# Mutating a nanobody against L-threonylcarbamoyladenylate synthase

Target, L-threonylcarbamoyladenylate synthase from Flavobacteriales: MYENNNINVFCDCLEDGKTLLYPTDTIWGLGCDSTNQTAVKKIYSIKKRDLSKPLIALVADKEMLVQYVEALPKNIDNLLVTDQPTTIIYPIGKGLSKGVIAHNGSVAIRIPAAGFALDLVKSFGKPIVSTSANISDAPIPESFDEIDPHILAQVDEVVPLNKEKVASIPSQVLQIMPDGSVKQLR

Starting nanobody, numbered sequentially rather than by an antibody scheme: QVQLQESGGGLVQPGGSLRLSCAASGRTLSGFNVSWFRQAPGKEREFVAVAHAVAGTTFYADSVQGRFTVSRDDAKNTVYLQMNSLKPEDTAVYYCAIKDPAKEYAGFDYWGQGTQVTVSS

A model of the two together, with the target as the first chain:
């Protein structure tokens, strides 16, 4: 009930450039509209994160993905068909804010398998930043109760569900090399 | 553009209660998260509680969890901090603050002048 009724409210928050703390299929995510530079700057400020460390973005599906990368490798469908959370670094991103697009032009993107995060990015219709809910260099929270209250005070909104959920399977990270080959980084 | 005024502080015995108010003028608090901070002499300002605007959720520092309750009355343009079971270590100047969500950087953009709470026997 509350998940379906609350999505539009949080989509409106994202459209307004607000930061959001929300559950994902891995850990709690701190995020914003990936196309809003002011919102992305807020994420870096909240986390005290080094600007050289890019943020990842969530997209709903391949149709959304292709709008924000210059090219896909021929075997992309095989890379996207997995039951493990997977972040893929594409060599050239477009249409996203600095910080989401790294200094070298690359972009790290994940498609959530299921759940609130997938429903949110699908309804929002644009990529959503997803980063851990911690001050840089502090331990990554594995549950909502581990999130530093300072983060809770700084974020503009918190999705009020799944607070007892503990982090599950960590995401693997694949990098698409300039020659089209795939390198596993994690 | 927005002015915040805290009130309700005072001297109270350990185990007592106080209710602080944060009244806003110049702009409505509707749509803004309102946070409470406190600062004891010689210490850094520390987070106490926040009342989020849209989802209506509240969060508390560990040191006050279960004893303090934040609430908002948007019709009166006021946020309250109910402080129960007060301890001497709660002695501090209490501030309310709001963050303008349109600003690029973290931090709080508007602060009240503060209200003194003293817990002493």
């Amino acid at each position: 009930m509350y998940e379906n009724n609350n999505i539009n409210v949080f989509c409106d928050c994202l459209e307004d450039g607000k930061t959001l703390l929300y559950p994902t299929d891995t850990i709690w995510g701190l995020g914003c509209d990936s196309t809003n530079q002011t919102a992305v700057k807020k994420i870096y400020s909240i986390k005290k994160r080094d600007l050289s460390k890019p943020l990842i973005a969530l997209v709903a599906d391949k149709e959304m993905l292709v709008q924000y990368v210059e090219a896909l490798p021929k075997n992309i469908d095989n890379l996207l068909v997995t039951d493990q959370p997977t972040t893929i670094i594409y060599p050239i991103g477009k249409g996203l804010s600095k910080g989401v697009i790294a200094h070298n032009g690359s972009v790290a993107i994940r498609i959530p398998a299921a759940g609130f995060a997938l429903d949110l990015v699908k309804s929002f219709g644009k990529p959503i930043v997803s980063t851990s809910a911690n001050i840089s260099d502090a331990p990554i929270p594995e549950s909502f109760d581990e999130i530093d209250p300072h983060i809770l005070a700084q974020v503009d909104e918190v999705v009020p569900l799944n607070k007892e959920k503990v982090a599950s399977i960590p995401s693997q990270v694949l990098q698409i090399m300039p020659d089209g080959s795939v390198k596993q980084l994690r | 553009q927005v002015q915040l005024q805290e009130s309700g502080g005072g001297l109270v015995q350990p185990g007592g209660s106080l209710r602080l108010s944060c009244a806003a003028s110049g702009r409505t608090l509707s749509g803004f998260n309102v946070s409470w901070f406190r600062q004891a002499p010689g210490k850094e300002r520390e987070f106490v509680a926040v009342a989020h605007a849209v989802a209506g959720t509240t969060f508390y520092a560990d040191s006050v969890q279960g004893r303090f309750t934040v609430s908002r009355d948007d019709a009166k343009n006021t946020v309250y901090l109910q402080m129960n079971s007060l301890k001497p270590e709660d002695t501090a100047v209490y501030y309310c603050a709001i963050k303008d969500p349109a600003k690029e950087y973290a931090g709080f953009d508007y602060w009240g002048q503060g209200t003194q709470v003293t817990v002493s026997s």

All structures and outcomes here are computed predictions, not experimental measurements.

## V54→H / P101→E

Q: What happens with histidine at position 54 in the nanobody's CDR2 and glutamate at 101 in CDR3?

A: The pair is predicted to impair binding. Originally, V54 rests against target C13 and E157, and the backbones of V54 and P101 hydrogen-bond to target E157 and K42, respectively. The variant cannot be placed reliably, and neither mutation can be blamed alone. The starting design remains the baseline, the best design so far.

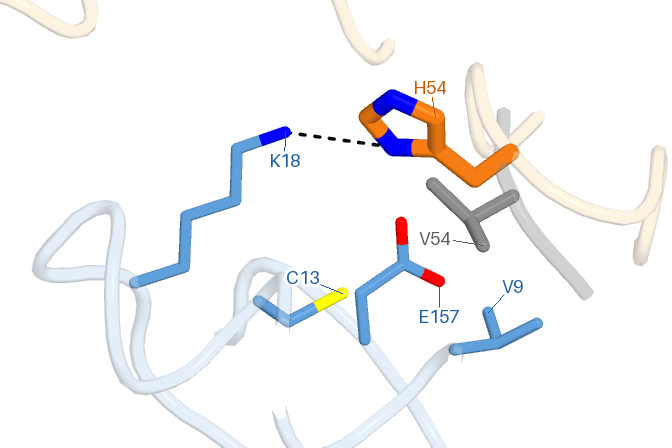
V54→H near target V9, C13, K18 and E157, with the old side chain gray, the new one orange and target residues blue. In every panel, a dashed line is a polar contact in that particular model; the text goes by what most predictions agree on, which may be fewer bonds.

## A55→L

Q: How does a larger hydrophobic side chain fare at CDR2 position 55?

A: The modelled interaction gets stronger. Like alanine, leucine contacts target F10 and P160. It probably covers this nonpolar patch more fully, outweighing the loss of the backbone hydrogen bond from binder V54 to target E157. A55→L joins the baseline.

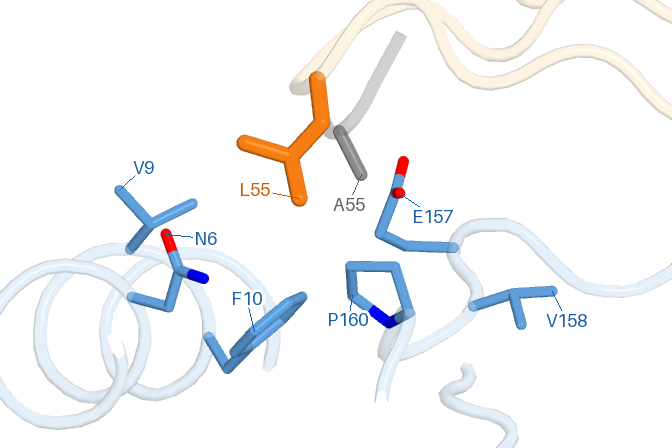
A55→L beside target F10, E157 and P160.

## V54→D

Q: What does a negative charge at binder position 54 do?

A: This variant is expected to be a weaker binder and is dropped. Valine only grazes the target in this baseline. Aspartate forms a salt bridge with target K18 but also sits near the negatively charged E157, and repulsion may outweigh the gain. Binder H52 also loses its packing against target V155.

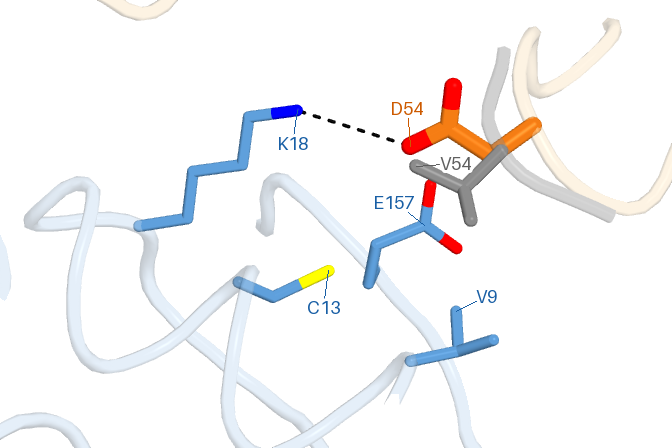
V54→D among target V9, C13, K18 and E157.

## L55→E

Q: What if the CDR2 leucine becomes glutamate?

A: The mutation is predicted to impair binding, so leucine stays. Glutamate gives up target F10 and P160 without finding a stable partner, and binder H52 no longer rests on target E157. A charged group probably suits this nonpolar patch poorly.

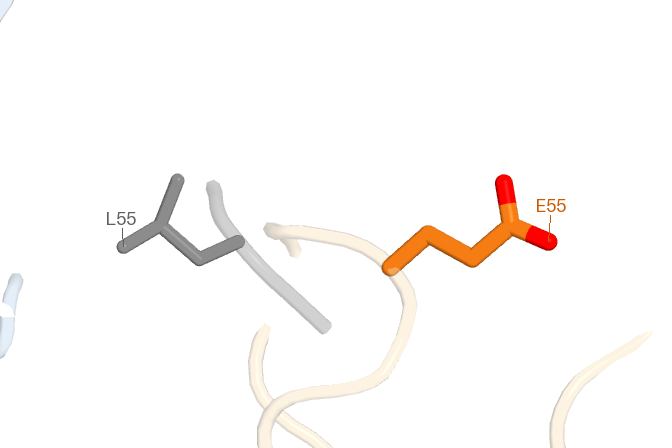
L55→E, with the old binder overlaid on the new pose and no target residue close enough to draw.

## L55→G

Q: What follows from removing that side chain altogether?

A: The modelled interaction gets much weaker, and leucine is again kept. No dependable pose emerges, but glycine has no side chain to lay against target F10 and P160, and it may also loosen CDR2.

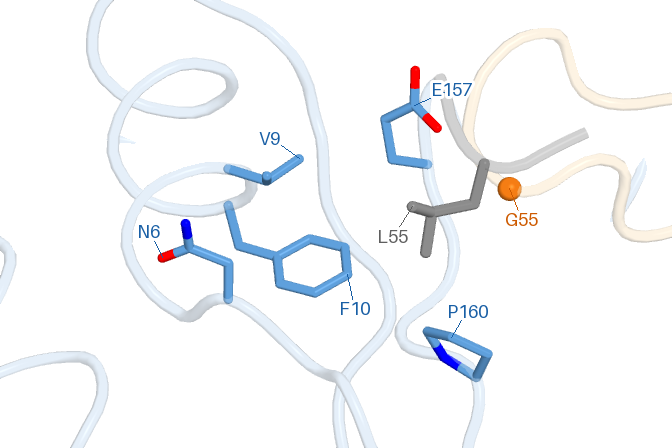
L55→G near target V9, F10, E157 and P160.

## L55→Q / F59→W

Q: How do glutamine at 55 and tryptophan at 59 behave together in CDR2?

A: A weaker binder is expected, leaving the baseline unchanged. L55 had covered target F10 and P160, while F59 lay against target F144, L152 and V158. The new pose is uncertain, and added polarity, added bulk or both could be responsible.

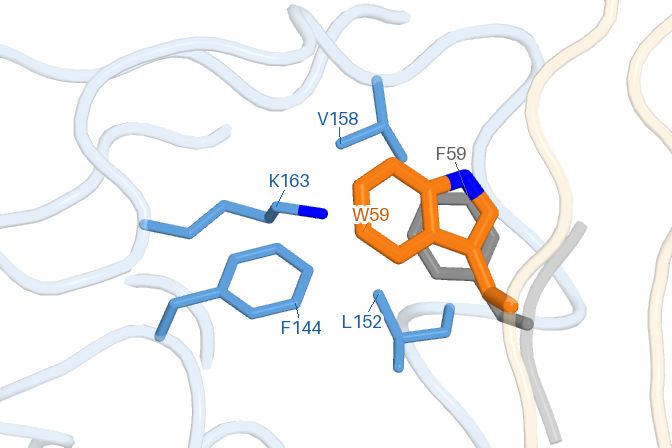
F59→W with target F144, L152, V158 and K163.

## F59→S

Q: What is the effect of trading the ring at binder position 59 for a small, polar serine?

A: It is predicted to improve binding, and S59 is carried forward. Serine keeps contact with target L152 but leaves F144 and V158. Elsewhere, binder H52 reaches target V158, binder V54 regains its backbone hydrogen bond to target E157, and binder L55 exchanges target P160 for C13. Binder A106 loses touch with target I46. The smaller residue may let the rest of CDR2 settle more favorably.

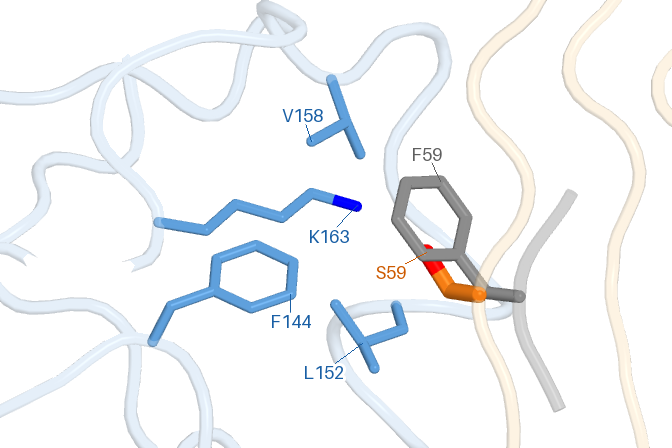
F59→S beside target F144, L152, V158 and K163.

## L55→V / E104→D

Q: What comes of shortening the side chains at 55 in CDR2 and 104 in CDR3?

A: The variant is expected to be a much weaker binder and is set aside. In the baseline, L55 contacts target F10, C13, E157 and V159, with a backbone hydrogen bond to E157. Valine meets only F10 and P160. Binder E104 hydrogen-bonds to target T38 and lies against T38 and K41, whereas aspartate merely brushes that helix. Lost reach is a plausible cause at either position.

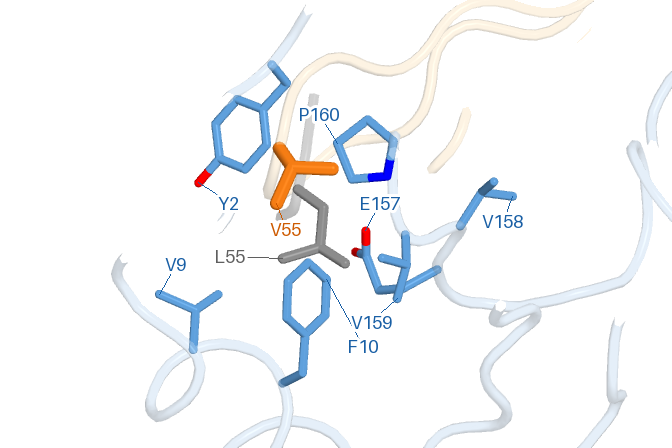
L55→V near target F10, E157, V159 and P160.

## A106→E

Q: How does CDR3 position 106 respond to glutamate?

A: Predicted binding is about the same, so the baseline keeps alanine. A106 sits against target S45 and Q154, with a backbone hydrogen bond to S45. Glutamate only skims these residues, and binder F108 loses contact with target Q154. The contacts do not explain why these losses cost so little.

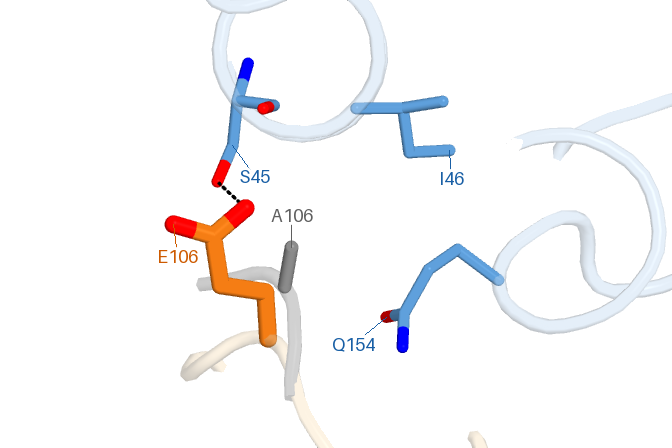
A106→E next to target S45, I46 and Q154.

## S59→W

Q: What does tryptophan do at binder position 59 when introduced alone?

A: The modelled interaction gets far weaker, and serine stays. Tryptophan extends beyond target L152 to F144, V158 and K163. However, binder H52 loses its packing against target V155 and V158 and its hydrogen bond to the D156 backbone. Bulk at 59 seems to disturb H52, which also fits serine's advantage over phenylalanine.

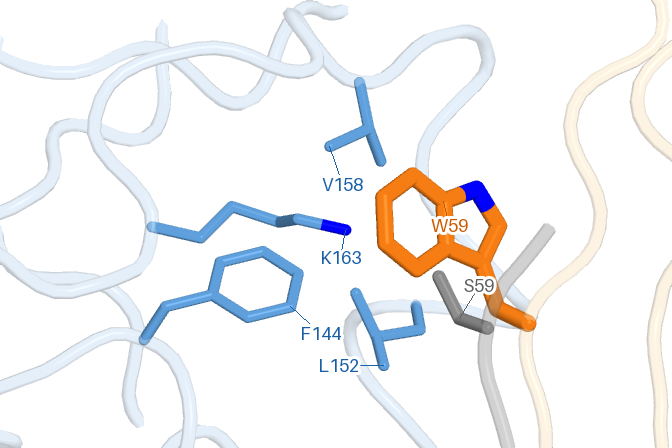
S59→W among target F144, L152, V158 and K163.

## H52→P

Q: What happens when proline replaces the histidine in CDR2?

A: It is predicted to impair binding severely, so H52 is retained. Histidine lies along target V155, E157 and V158 and hydrogen-bonds to the D156 backbone. The variant has no reliable pose, but proline's side chain cannot make that bond and may distort CDR2.

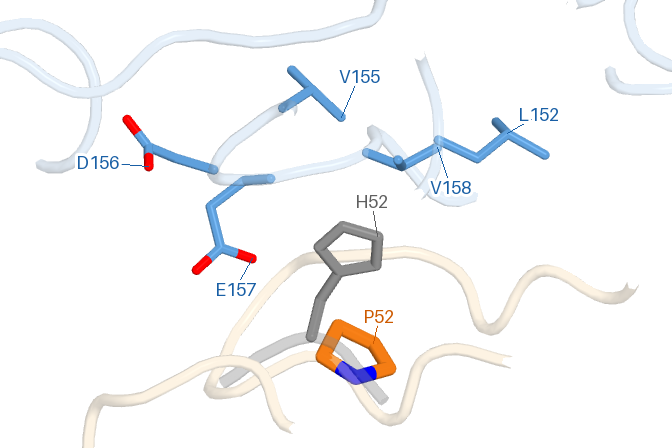
H52→P laid onto the earlier design's pose, with target L152 and V155 through V158.

## E104→T / Y105→E

Q: How does CDR3 fare with threonine at 104 and glutamate at 105?

A: This variant is expected to be a stronger binder, and both mutations enter the baseline. Threonine rests on target K42, replacing the glutamate's contacts with T38 and K41. Binder residue 105 hardly meets target S45, before or after. Binder H52 shifts its hydrogen bond from the backbone of target D156 to that of V155, while losing its packing there. These changes do not clearly explain the gain, and neither mutation can be credited alone.

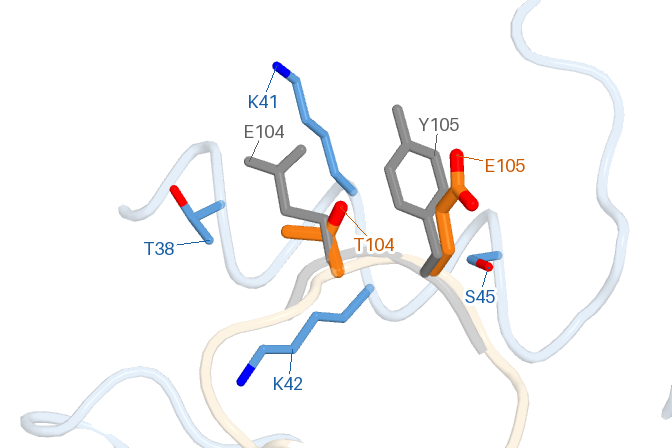
E104→T / Y105→E alongside target T38, K41, K42 and S45.

## A106→M

Q: What does a long, nonpolar side chain do at binder position 106?

A: The modelled interaction gets weaker, so alanine remains. Methionine keeps contact with target S45 and Q154 and adds I46, K48 and H150. Its backbone hydrogen bond to S45 disappears, although binder T104 gains one. Binder F108 parts from target Q154, and binder H52 switches its bond from target V155 back to D156. Glutamate caused similar local losses without a penalty, so the wider rearrangement may matter more.

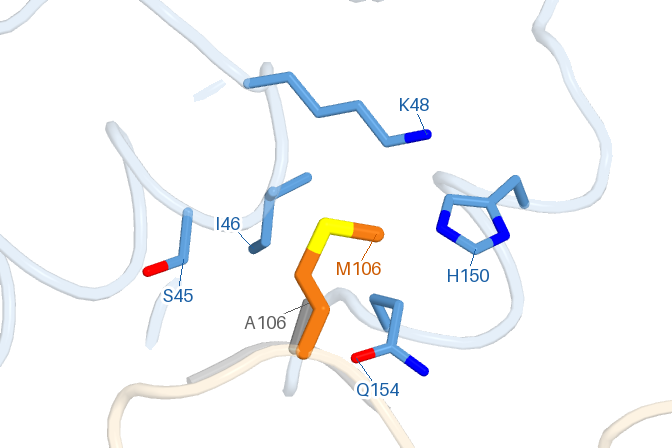
A106→M with target S45, I46, K48, H150 and Q154.

## G107→L

Q: What if the neighboring CDR3 glycine becomes leucine?

A: The mutation is predicted to impair binding and is not kept. Glycine's backbone hydrogen-bonds to target Q154, which leucine scarcely touches. New backbone bonds from binder T104 and A106 to target S45 and Q154, respectively, apparently do not compensate. Glycine may permit a loop shape that leucine disfavors.

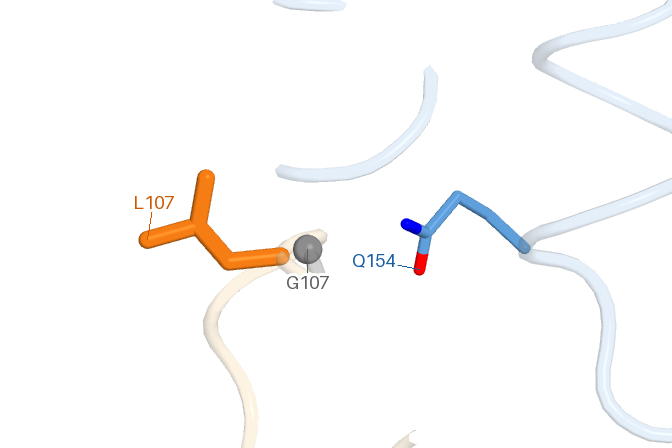
G107→L beside target Q154.

## P101→Q

Q: How does glutamine compare with proline at CDR3 position 101?

A: The modelled interaction is essentially unchanged, and proline stays. P101 makes only glancing contact with target K42, while glutamine hydrogen-bonds to target K18 and, through its backbone, to K42. Added flexibility or the cost of shedding water may offset these bonds.

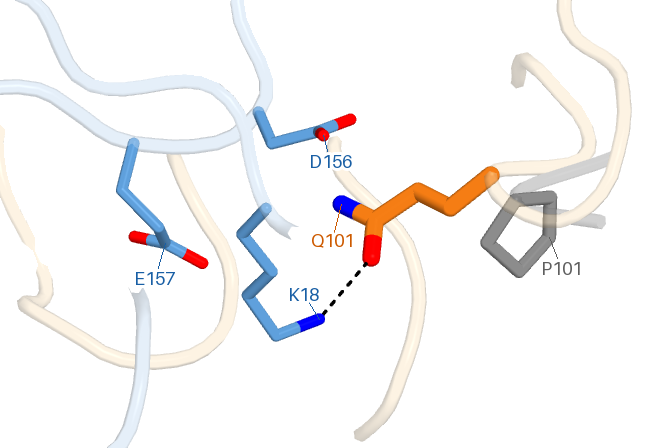
P101→Q near target K18, D156 and E157.

## H52→F

Q: What results from swapping the CDR2 histidine for a nonpolar ring?

A: A weaker binder is expected, so histidine is kept. Phenylalanine lies along target V155 through V158 but cannot reproduce histidine's hydrogen bonds to the L152 and V155 backbones. Binder L55 and F108 also lose contact with target C13 and Q154, respectively. This site appears to need polar atoms as well as a ring.

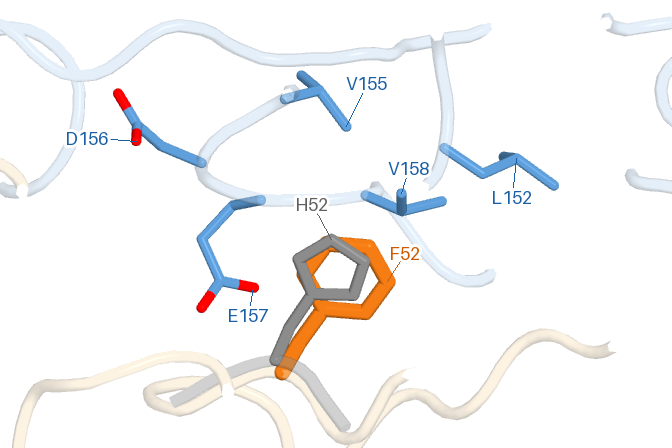
H52→F beside target L152 and V155 through V158.

## The final design

The best design combines A55→L / F59→S / E104→T / Y105→E. It has a confidently modelled interface and is expected to be a much stronger binder than the starting nanobody.

Final sequence: QVQLQESGGGLVQPGGSLRLSCAASGRTLSGFNVSWFRQAPGKEREFVAVAHAVLGTTSYADSVQGRFTVSRDDAKNTVYLQMNSLKPEDTAVYYCAIKDPAKTEAGFDYWGQGTQVTVSS

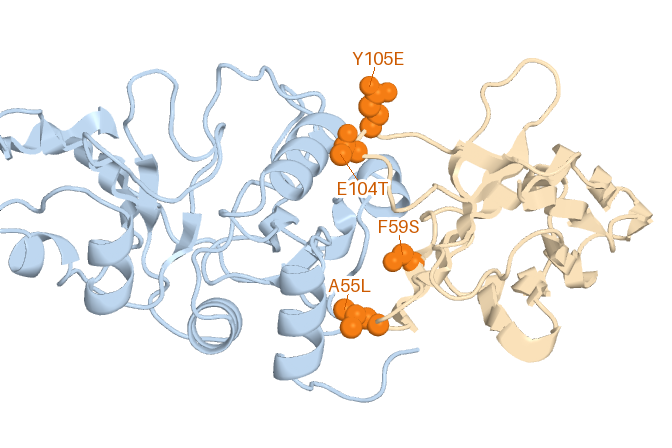
The final complex, with the target pale blue, the binder pale orange and side chains that differ from the start as orange spheres.

## What this target wants from a binder

The predictions favor a CDR2 that fits closely along target L152 to P160. On the binder, that means histidine at 52 to hydrogen-bond with the target backbone, leucine at 55 to cover the nonpolar patch around target F10, and a small serine at 59. Valine is preferred to aspartate at 54, next to target E157. Binder N33 and T57 add hydrogen bonds to the target backbone, and binder F47 and F108 rest against target A153, though none of these was varied.

In CDR3, the predictions favor glycine at 107 and alanine at 106, with glutamate tolerated at 106, near target S45 and Q154. Binder T104 and E105 are supported only as a pair.

The models argue against proline or phenylalanine at 52, glutamate or glycine at 55, large aromatics at 59, methionine at 106 and leucine at 107. Extra contacts from one side chain are a poor guide to predicted binding when they come at the expense of contacts elsewhere.